The target is a DUF5615 domain-containing protein from Halobacteria: MSKLLLDEHVSRICEHVLRDRGFDVSQAKDRFGEYTTDEELLQWCDRNDVVLVSNNARDFELLHRKTDHAGLLIYYDQSLPDDDPEGFARTVEEVFEQYGAEELRDEYVEIDTWYEWLQD

The starting binder is a 123-residue nanobody: EVQLLESGGGEVQPGGSLRLSCAASGFDISRRPMSWYRQAPGKQREWVSTIPPDGSTKYAESVKGRFTISRDNAKNTLYLQMSSLRAEDTAVYYCATSKYLTPSRDPGYLDYWGQGTLVTVKP

This is the structural model for those sequences.
């Protein structure tokens, strides 16, 4: 069961849809304190084989270049998981079908471009 | 160092066929989406086709049914088989990919480009 940590606050519907698709999902706000840094989140993800899902492209693109991690799925359209939770979840599932958890280690994946790819 | 090198361009009559090759080095083409683009004189670069890791290829409407994208993972080489060529297919053809694991029809998302190979379909 592939593990996800949601760094940004997303609707309970999106979290539920991801679980229905077979993911083990946690939200950062439920697991970590308010002052936990992005680097600490990513390091925890690395140690626990958890793929991090976040809207914070600026900080995580920088961290991607300098630290090991279990995979980064980044979305730029902040509204996407709330506006289309099924499409968002299907996109995350597609990324795992294309690569698998092992191949996602130390990789940066743009969810928006895969989402648009699937609309075809 | 990532490098992409296209070859196989040339002159062909309408209705003819060509196979383009893109030799890649510095990365494994099987692990990320690989794309072909083309640029006709005086026009913007346009998307032709993309092959993602699982092989679920997509094509621009203008080339559907005539062009086939494929790859040989053992040779780390991308191909574009072109058939039923038309005058409007005349262009410099490029292979391209992103530094990330992402597909896109927008050339602005692609970071690595070959030098291009010219295909000329005679009037």
């Amino acid at each position: 069961m592939s593990k996800l940590l949601l760094d940004e606050h997303v609707s309970r519907i999106c979290e539920h849809v991801l679980r229905d698709r077979g993911f083990d999902v946690s939200q950062a706000k439920d697991r970590f304190g308010e002052y936990t840094t992005d680097e600490e989140l990513l390091q925890w993800c690395d140690r626990n084989d958890v793929v991090l899902v976040s809207n914070n492209a600026r900080d995580f693109e920088l961290l991607h270049r300098k630290t090991d991690h279990a995979g980064l799925l980044i979305y730029y359209d902040q509204s996407l998981p709330d506006d289309d939770p099924e499409g968002f979840a299907r996109t995350v599932e597609e990324v795992f079908e294309q690569y698998g958890a092992e191949e996602l280690r130390d990789e940066y994946v743009e969810i928006d471009t895969w989402y648009e790819w699937l609309q075809d | 160092e990532v490098q992409l090198l296209e070859s196989g361009g040339g002159e062909v009559q309408p209705g003819g066929s060509l196979r383009l090759s893109c030799a890649a080095s510095g990365f494994d083409i099987s692990r990320r989406p690989m794309s072909w683009y083309r640029q006709a004189p005086g026009k913007q670069r346009e998307w032709v086709s993309t092959i993602p890791p699982d092989g679920s290829t997509k094509y621009a409407e203008s080339v559907k049914g005539r062009f086939t994208i494929s790859r040989d993972n053992a040779k780390n080489t991308l191909y574009l088989q072109m058939s039923s060529l038309r005058a409007e297919d005349t262009a410099v053809y490029y292979c391209a990919t992103s530094k990330y694991l992402t597909p896109s029809r927008d050339p602005g998302y692609l970071d690595y480009w070959g030098q291009g190979t010219l295909v000329t379909v005679k009037p």

Numbering is sequential along each chain rather than by an antibody scheme. The site comprises a target strand (E107 to E110) and nearby helices bearing E61, Q98, Y99, T113, W114 and W117. The binder's CDR3 lies against the strand, while CDR2 reaches target Q98, Y99 and W117. All structures and effects on binding come from computation, not experiment.

## Round 1: D54G/L110Y

Binder D54 hydrogen-bonds to target Q98 near the like-charged E94, while binder L110 makes no steady contact. Binding-wise, the D54G/L110Y variant is predicted to be severely impaired. It cannot be placed reliably on the target. Loss of the aspartate's contacts may contribute, but neither replacement is tested alone.

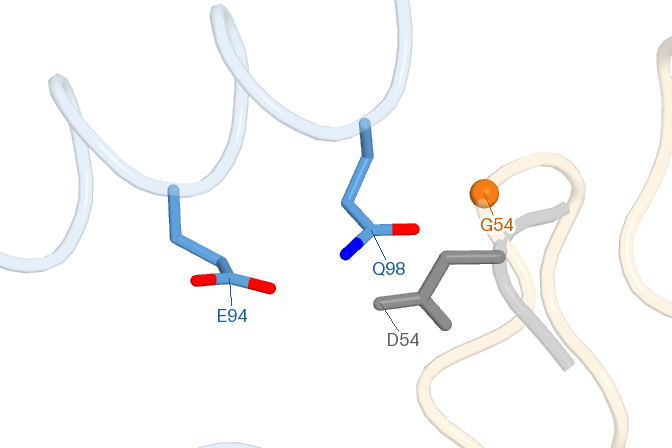
D54G beside target E94 and Q98, with the old side chain gray, the new one orange and target residues blue. Each close-up shows one of several predicted models, with close polar atoms joined by dashes; the discussion ignores those that don't recur across predictions.

## Round 2: T102S

In CDR3, T102 rests against target E110 and hydrogen-bonds to target T113. Benchmarked against the parent, still the starting design, T102S ranks far higher for predicted binding and is carried forward. The serine bonds to the backbone of target E110, and binder P52 gains contact with target W114. Removing the methyl group probably lets the loop settle against the strand.

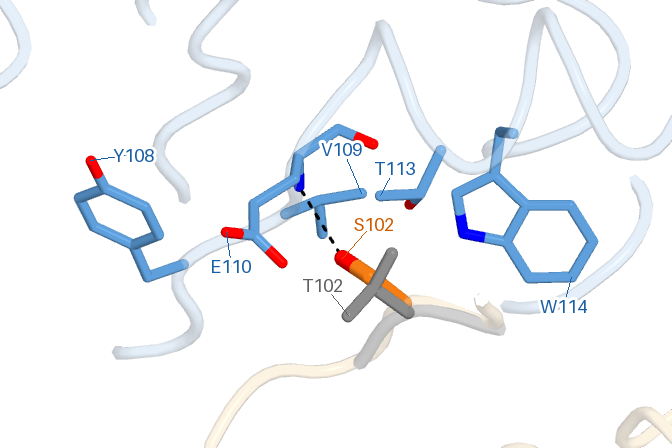
T102S with target Y108, V109, E110, T113 and W114.

## Round 3: R31Y/P33A

In CDR1, R31 forms a salt bridge with target E103, and P33 touches target W114. Relative to the parent, R31Y/P33A is expected to make a much poorer binder. The tyrosine merely lies against target E103, and the alanine has no steady contact. The lost charge pair, the lost ring packing or both may be responsible.

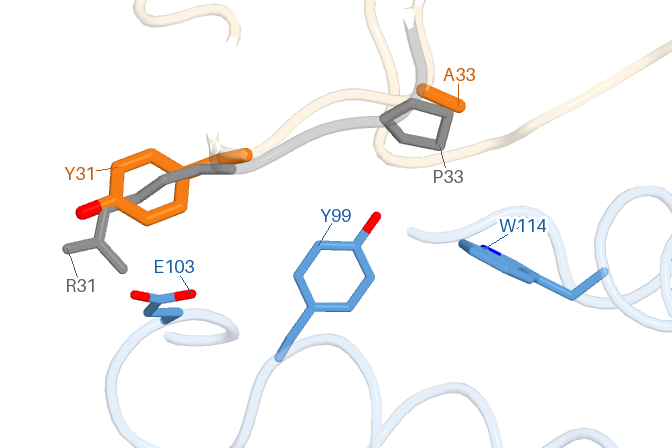
R31Y/P33A with target Y99, E103 and W114.

## Round 4: D54Y/S102T

Binder D54 bonds to target Q98, and binder S102 to the backbone of target E110. Modelled binding of D54Y/S102T is strongly impaired. No dependable structure emerges, although undoing the replacement from round 2 probably accounts for some of the loss.

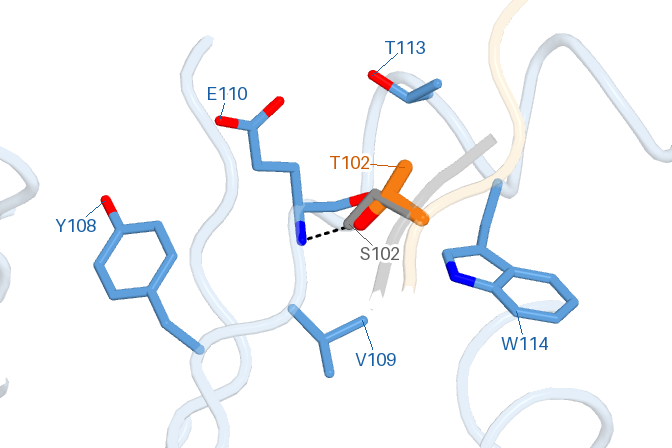
S102T with target Y108, V109, E110, T113 and W114.

## Round 5: P52A/Y109R

P52 in CDR2 contacts target W114 and W117, while Y109 in CDR3 touches target T113. Against the parent, P52A/Y109R ranks higher for computed binding and becomes the new parent. Both new residues keep those contacts, and binder P53 now reaches target W114. Alanine may let CDR2 fit more closely, or arginine may suit the acidic surroundings.

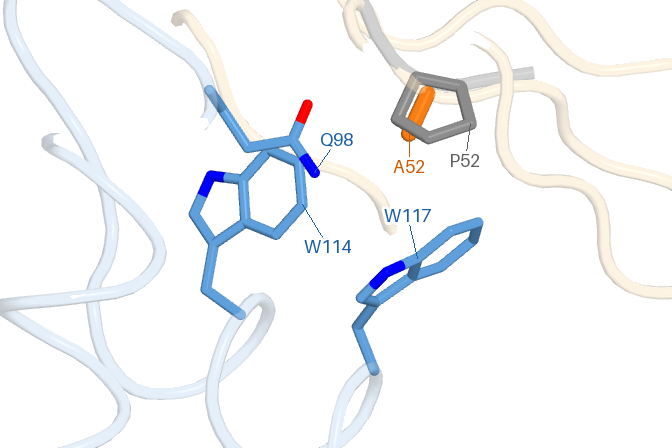
P52A with target Q98, W114 and W117.

## Round 6: P53F/S102T

Binder P53 sits against target Y99 and W114, and binder S102 bonds to the backbone and side chain of target E110. P53F/S102T is predicted to make the nanobody a far poorer binder. Its position on the target is uncertain. Phenylalanine may be too bulky here, but the return of threonine could be enough to explain the drop.

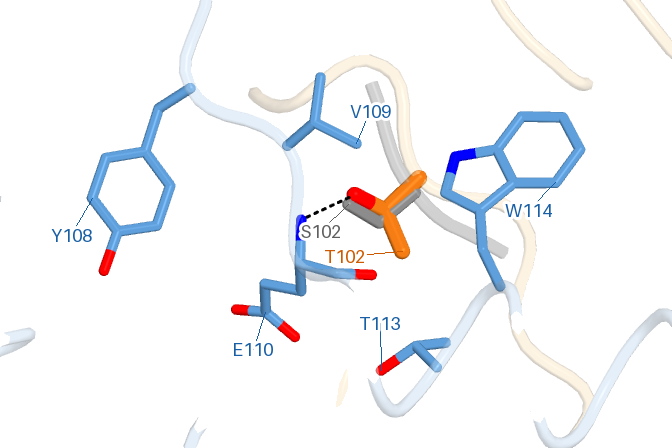
S102T beside the target's Y108 to E110, T113 and W114.

## Round 7: R109K

Binder R109 leans on target T113. Binding-wise, the R109K variant is essentially unchanged in the model, and the parent is kept. The lysine only grazes target E110 and T113, and binder S102 loses its bond to the side chain of target E110. These differences appear to matter little.

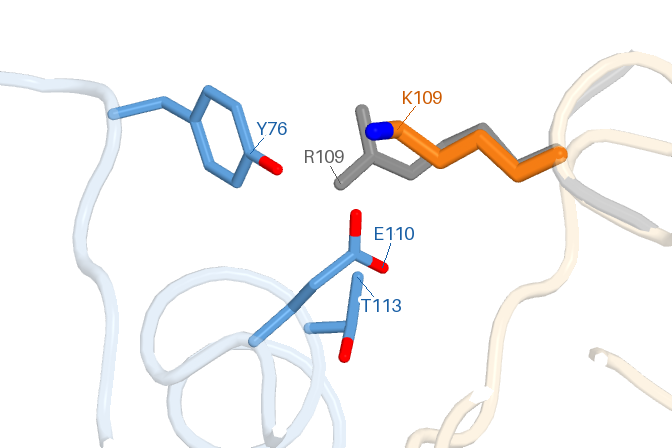
R109K with target Y76, E110 and T113.

## Round 8: Y100L/L101M

Binder Y100 bonds to target E61 and lies against Y108 and E110. Binder L101 contacts target Y99, E107 and V109 and pairs its backbone with target Y108. Benchmarked against the parent, Y100L/L101M ranks far lower for predicted binding. The new leucine touches only target Y108, while the methionine loses target V109 and the backbone pairing. A looser fit along the strand is the likely cause.

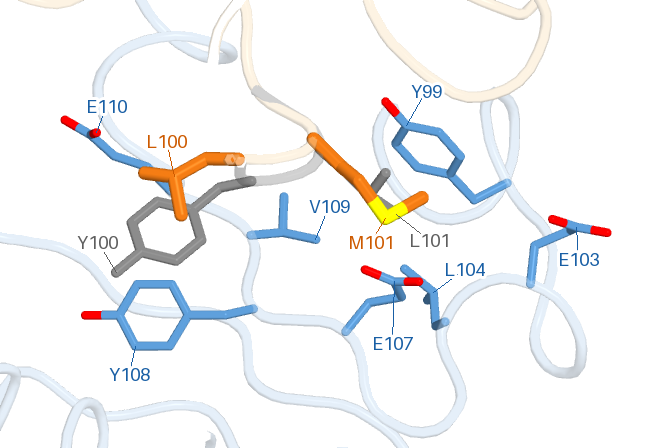
Y100L/L101M with target Y99, E103, L104 and E107 to E110.

## Round 9: K58R/P103T

K58 in CDR2 touches target W117 and D120, bonding to the tryptophan's backbone. P103 in CDR3 nestles against target T113, W114 and W117. Relative to the parent, K58R/P103T yields a better predicted binder, and both replacements are kept.

The arginine adds a bond to the backbone of target D120, and the threonine adds bonds to target T113 while preserving the packing. Binder L101 gains backbone pairing with target E110, and binder R109 bonds to target Y76, although some other contacts lapse. Either replacement could drive the gain.

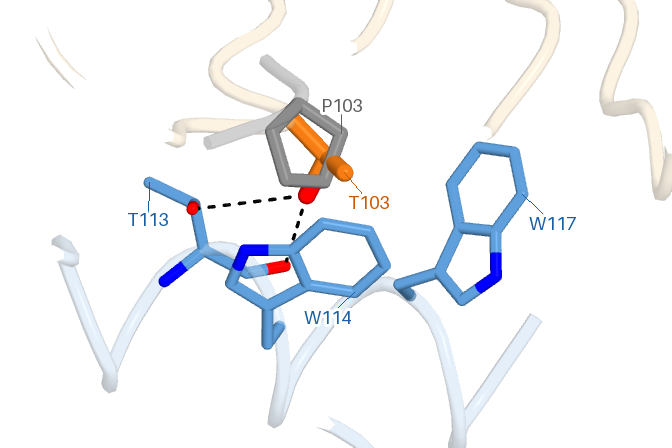
P103T with target T113, W114 and W117.

## Round 10: S102T/T103I

Binder S102 and T103 hydrogen-bond to target E110 and T113, respectively. Computed binding of S102T/T103I is impaired. Isoleucine keeps the backbone bond to target T113 but lacks a hydroxyl for the others, and binder A52 loses both target tryptophans. Added bulk in CDR3 may displace CDR2, and threonine at 102 is already disfavored.

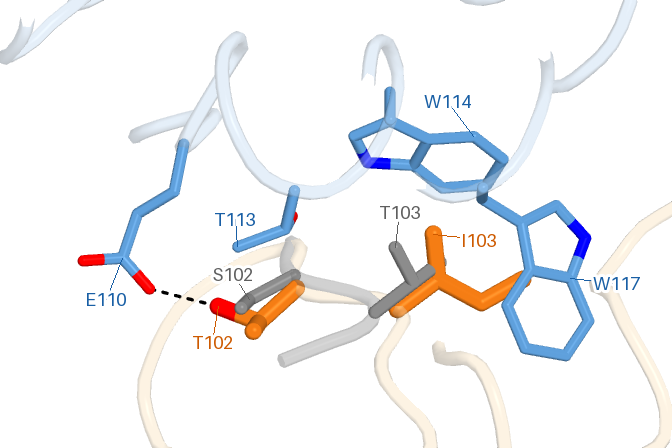
S102T/T103I with target E110, T113, W114 and W117.

## Round 11: T57H

T57 in CDR2 only brushes target W117. The T57H variant ranks about equally with the parent for predicted binding and is not adopted. Histidine makes the same marginal contact, suggesting that this position contributes little.

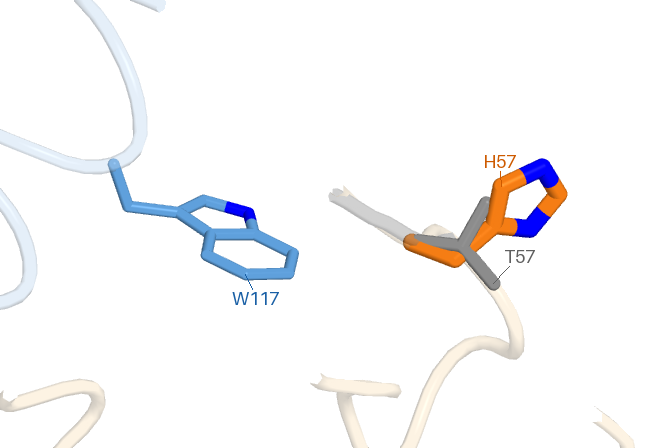
T57H with target W117.

## Round 12: Y100N/T103L

Binder Y100 bonds to target E61, and binder T103 to target T113. Relative to the parent, Y100N/T103L is expected to make a roughly equivalent binder, so the parent stays. The asparagine bonds to target E110 instead, and the leucine retains the packing and backbone bond. New bonds from binder R31 to target Q98 and Y99, and from binder S56 to target W117, may offset the lost hydroxyl contacts.

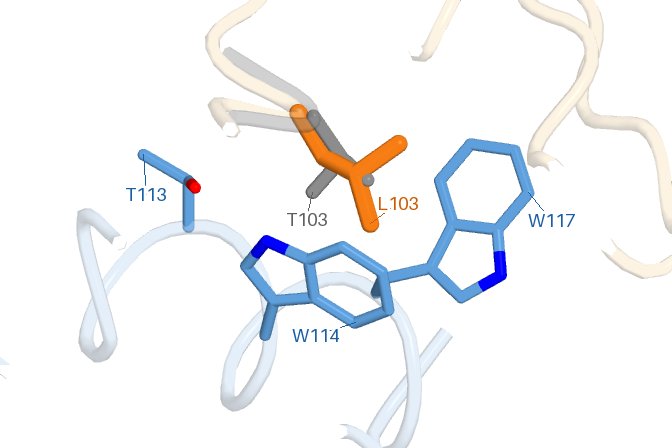
T103L with target T113, W114 and W117.

## Round 13: R58Y/R109L

Binder R58 bonds to the target backbone at W117 and D120, while binder R109 bonds to target Y76 and forms a salt bridge with target E110. Binding-wise, R58Y/R109L is predicted to be greatly impaired. The tyrosine keeps only the packing against target W117, and the leucine has no steady partner. Losing both arginines' polar contacts with an acidic target plausibly explains the drop.

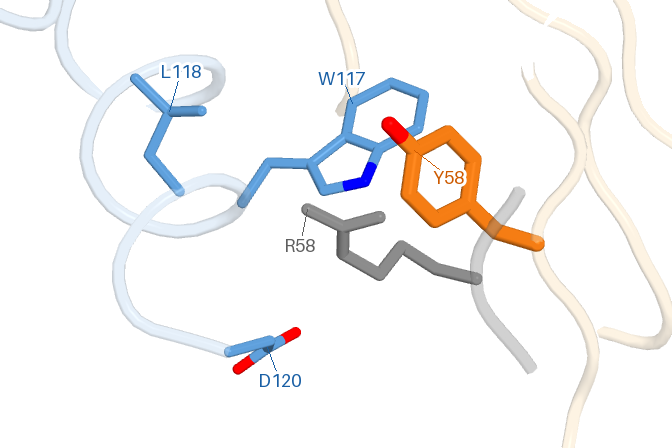
R58Y with target W117, L118 and D120.

## Round 14: D54Y/T103V

Binder D54 and T103 hydrogen-bond to target Q98 and T113, respectively. Benchmarked against the parent, D54Y/T103V ranks lower for modelled binding. The tyrosine bonds to target E103 and the Q98 backbone, while valine keeps threonine's packing without its side-chain bonds. The new contacts apparently do not repay those lost, though the cost cannot be assigned to one position.

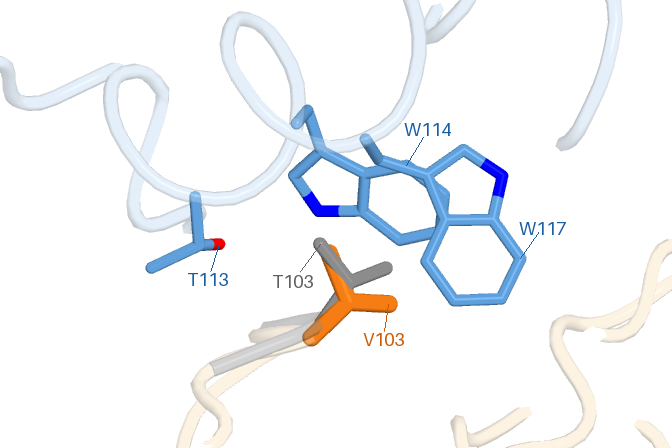
T103V with target T113, W114 and W117.

## Round 15: R109N

Binder R109 engages target Y76 and E110. R109N leaves the nanobody an approximately equivalent binder by prediction, and the parent is retained. Asparagine makes no steady contact, so the arginine's bonds seem dispensable. This hints that P52A matters more in round 5, and R58Y in round 13, although neither is isolated.

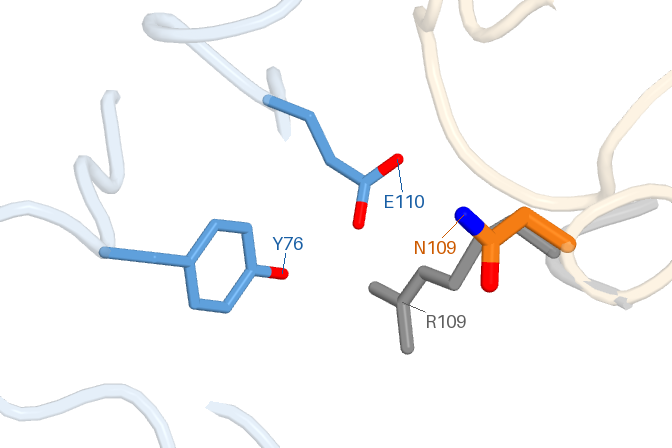
R109N with target Y76 and E110.

## Round 16: P33N/Y100S

Binder P33 touches target W114, and binder Y100 spans target E61, Y108 and E110. Predicted binding of P33N/Y100S is severely impaired. No reliable arrangement is found, so the new contacts are unknown. Exchanging two rings for small polar side chains may remove too much packing.

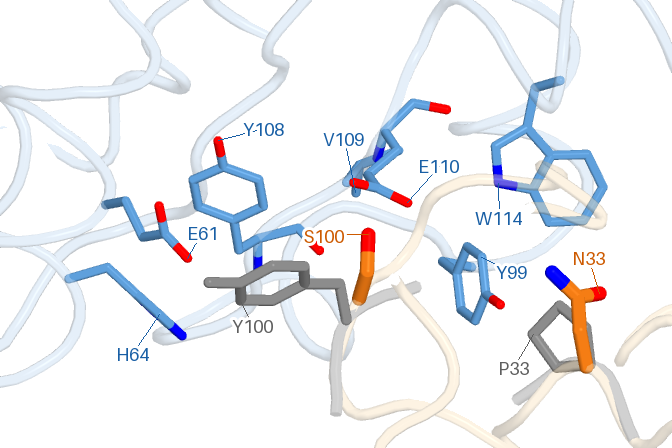
P33N/Y100S laid onto the parent's pose, with target E61, H64, Y99, Y108 to E110 and W114.

## The resulting design

The best design comes from round 9. It carries P52A/K58R/T102S/P103T/Y109R, ranks far above the start for predicted binding, and has a confidently modelled interface.

Its sequence is: EVQLLESGGGEVQPGGSLRLSCAASGFDISRRPMSWYRQAPGKQREWVSTIAPDGSTRYAESVKGRFTISRDNAKNTLYLQMSSLRAEDTAVYYCATSKYLSTSRDPGRLDYWGQGTLVTVKP

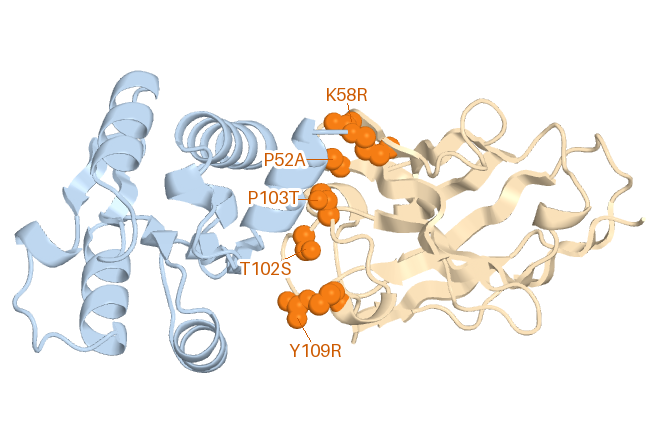
The final complex, with the target pale blue, the binder pale orange and side chains that differ from the start as orange spheres.

The predictions favor a binder whose positions 100 to 103 fit closely along the target's strand and adjoining helix. The clearest preference is serine over threonine at 102. Leucine at 101 supplies hydrophobic packing and backbone pairing. Tyrosine at 100 and threonine at 103 combine packing with hydrogen bonds, although asparagine and leucine together serve about as well.

Around target Y99, W114 and W117, the favored binder residues are compact and nonpolar: P33, A52 and P53. They are flanked by binder D54, which bonds to target Q98, and by binder arginines at 31 and 58, which reach target E103 and D120, respectively. These preferences rest on paired replacements and are less certain. Binder position 57 tolerates histidine, and 109 tolerates lysine or asparagine. The predictions argue against restoring threonine at 102, and against combinations that replace binder P33 or D54, put tyrosine at 31 or 58, or loosen the backbone pairing at 101.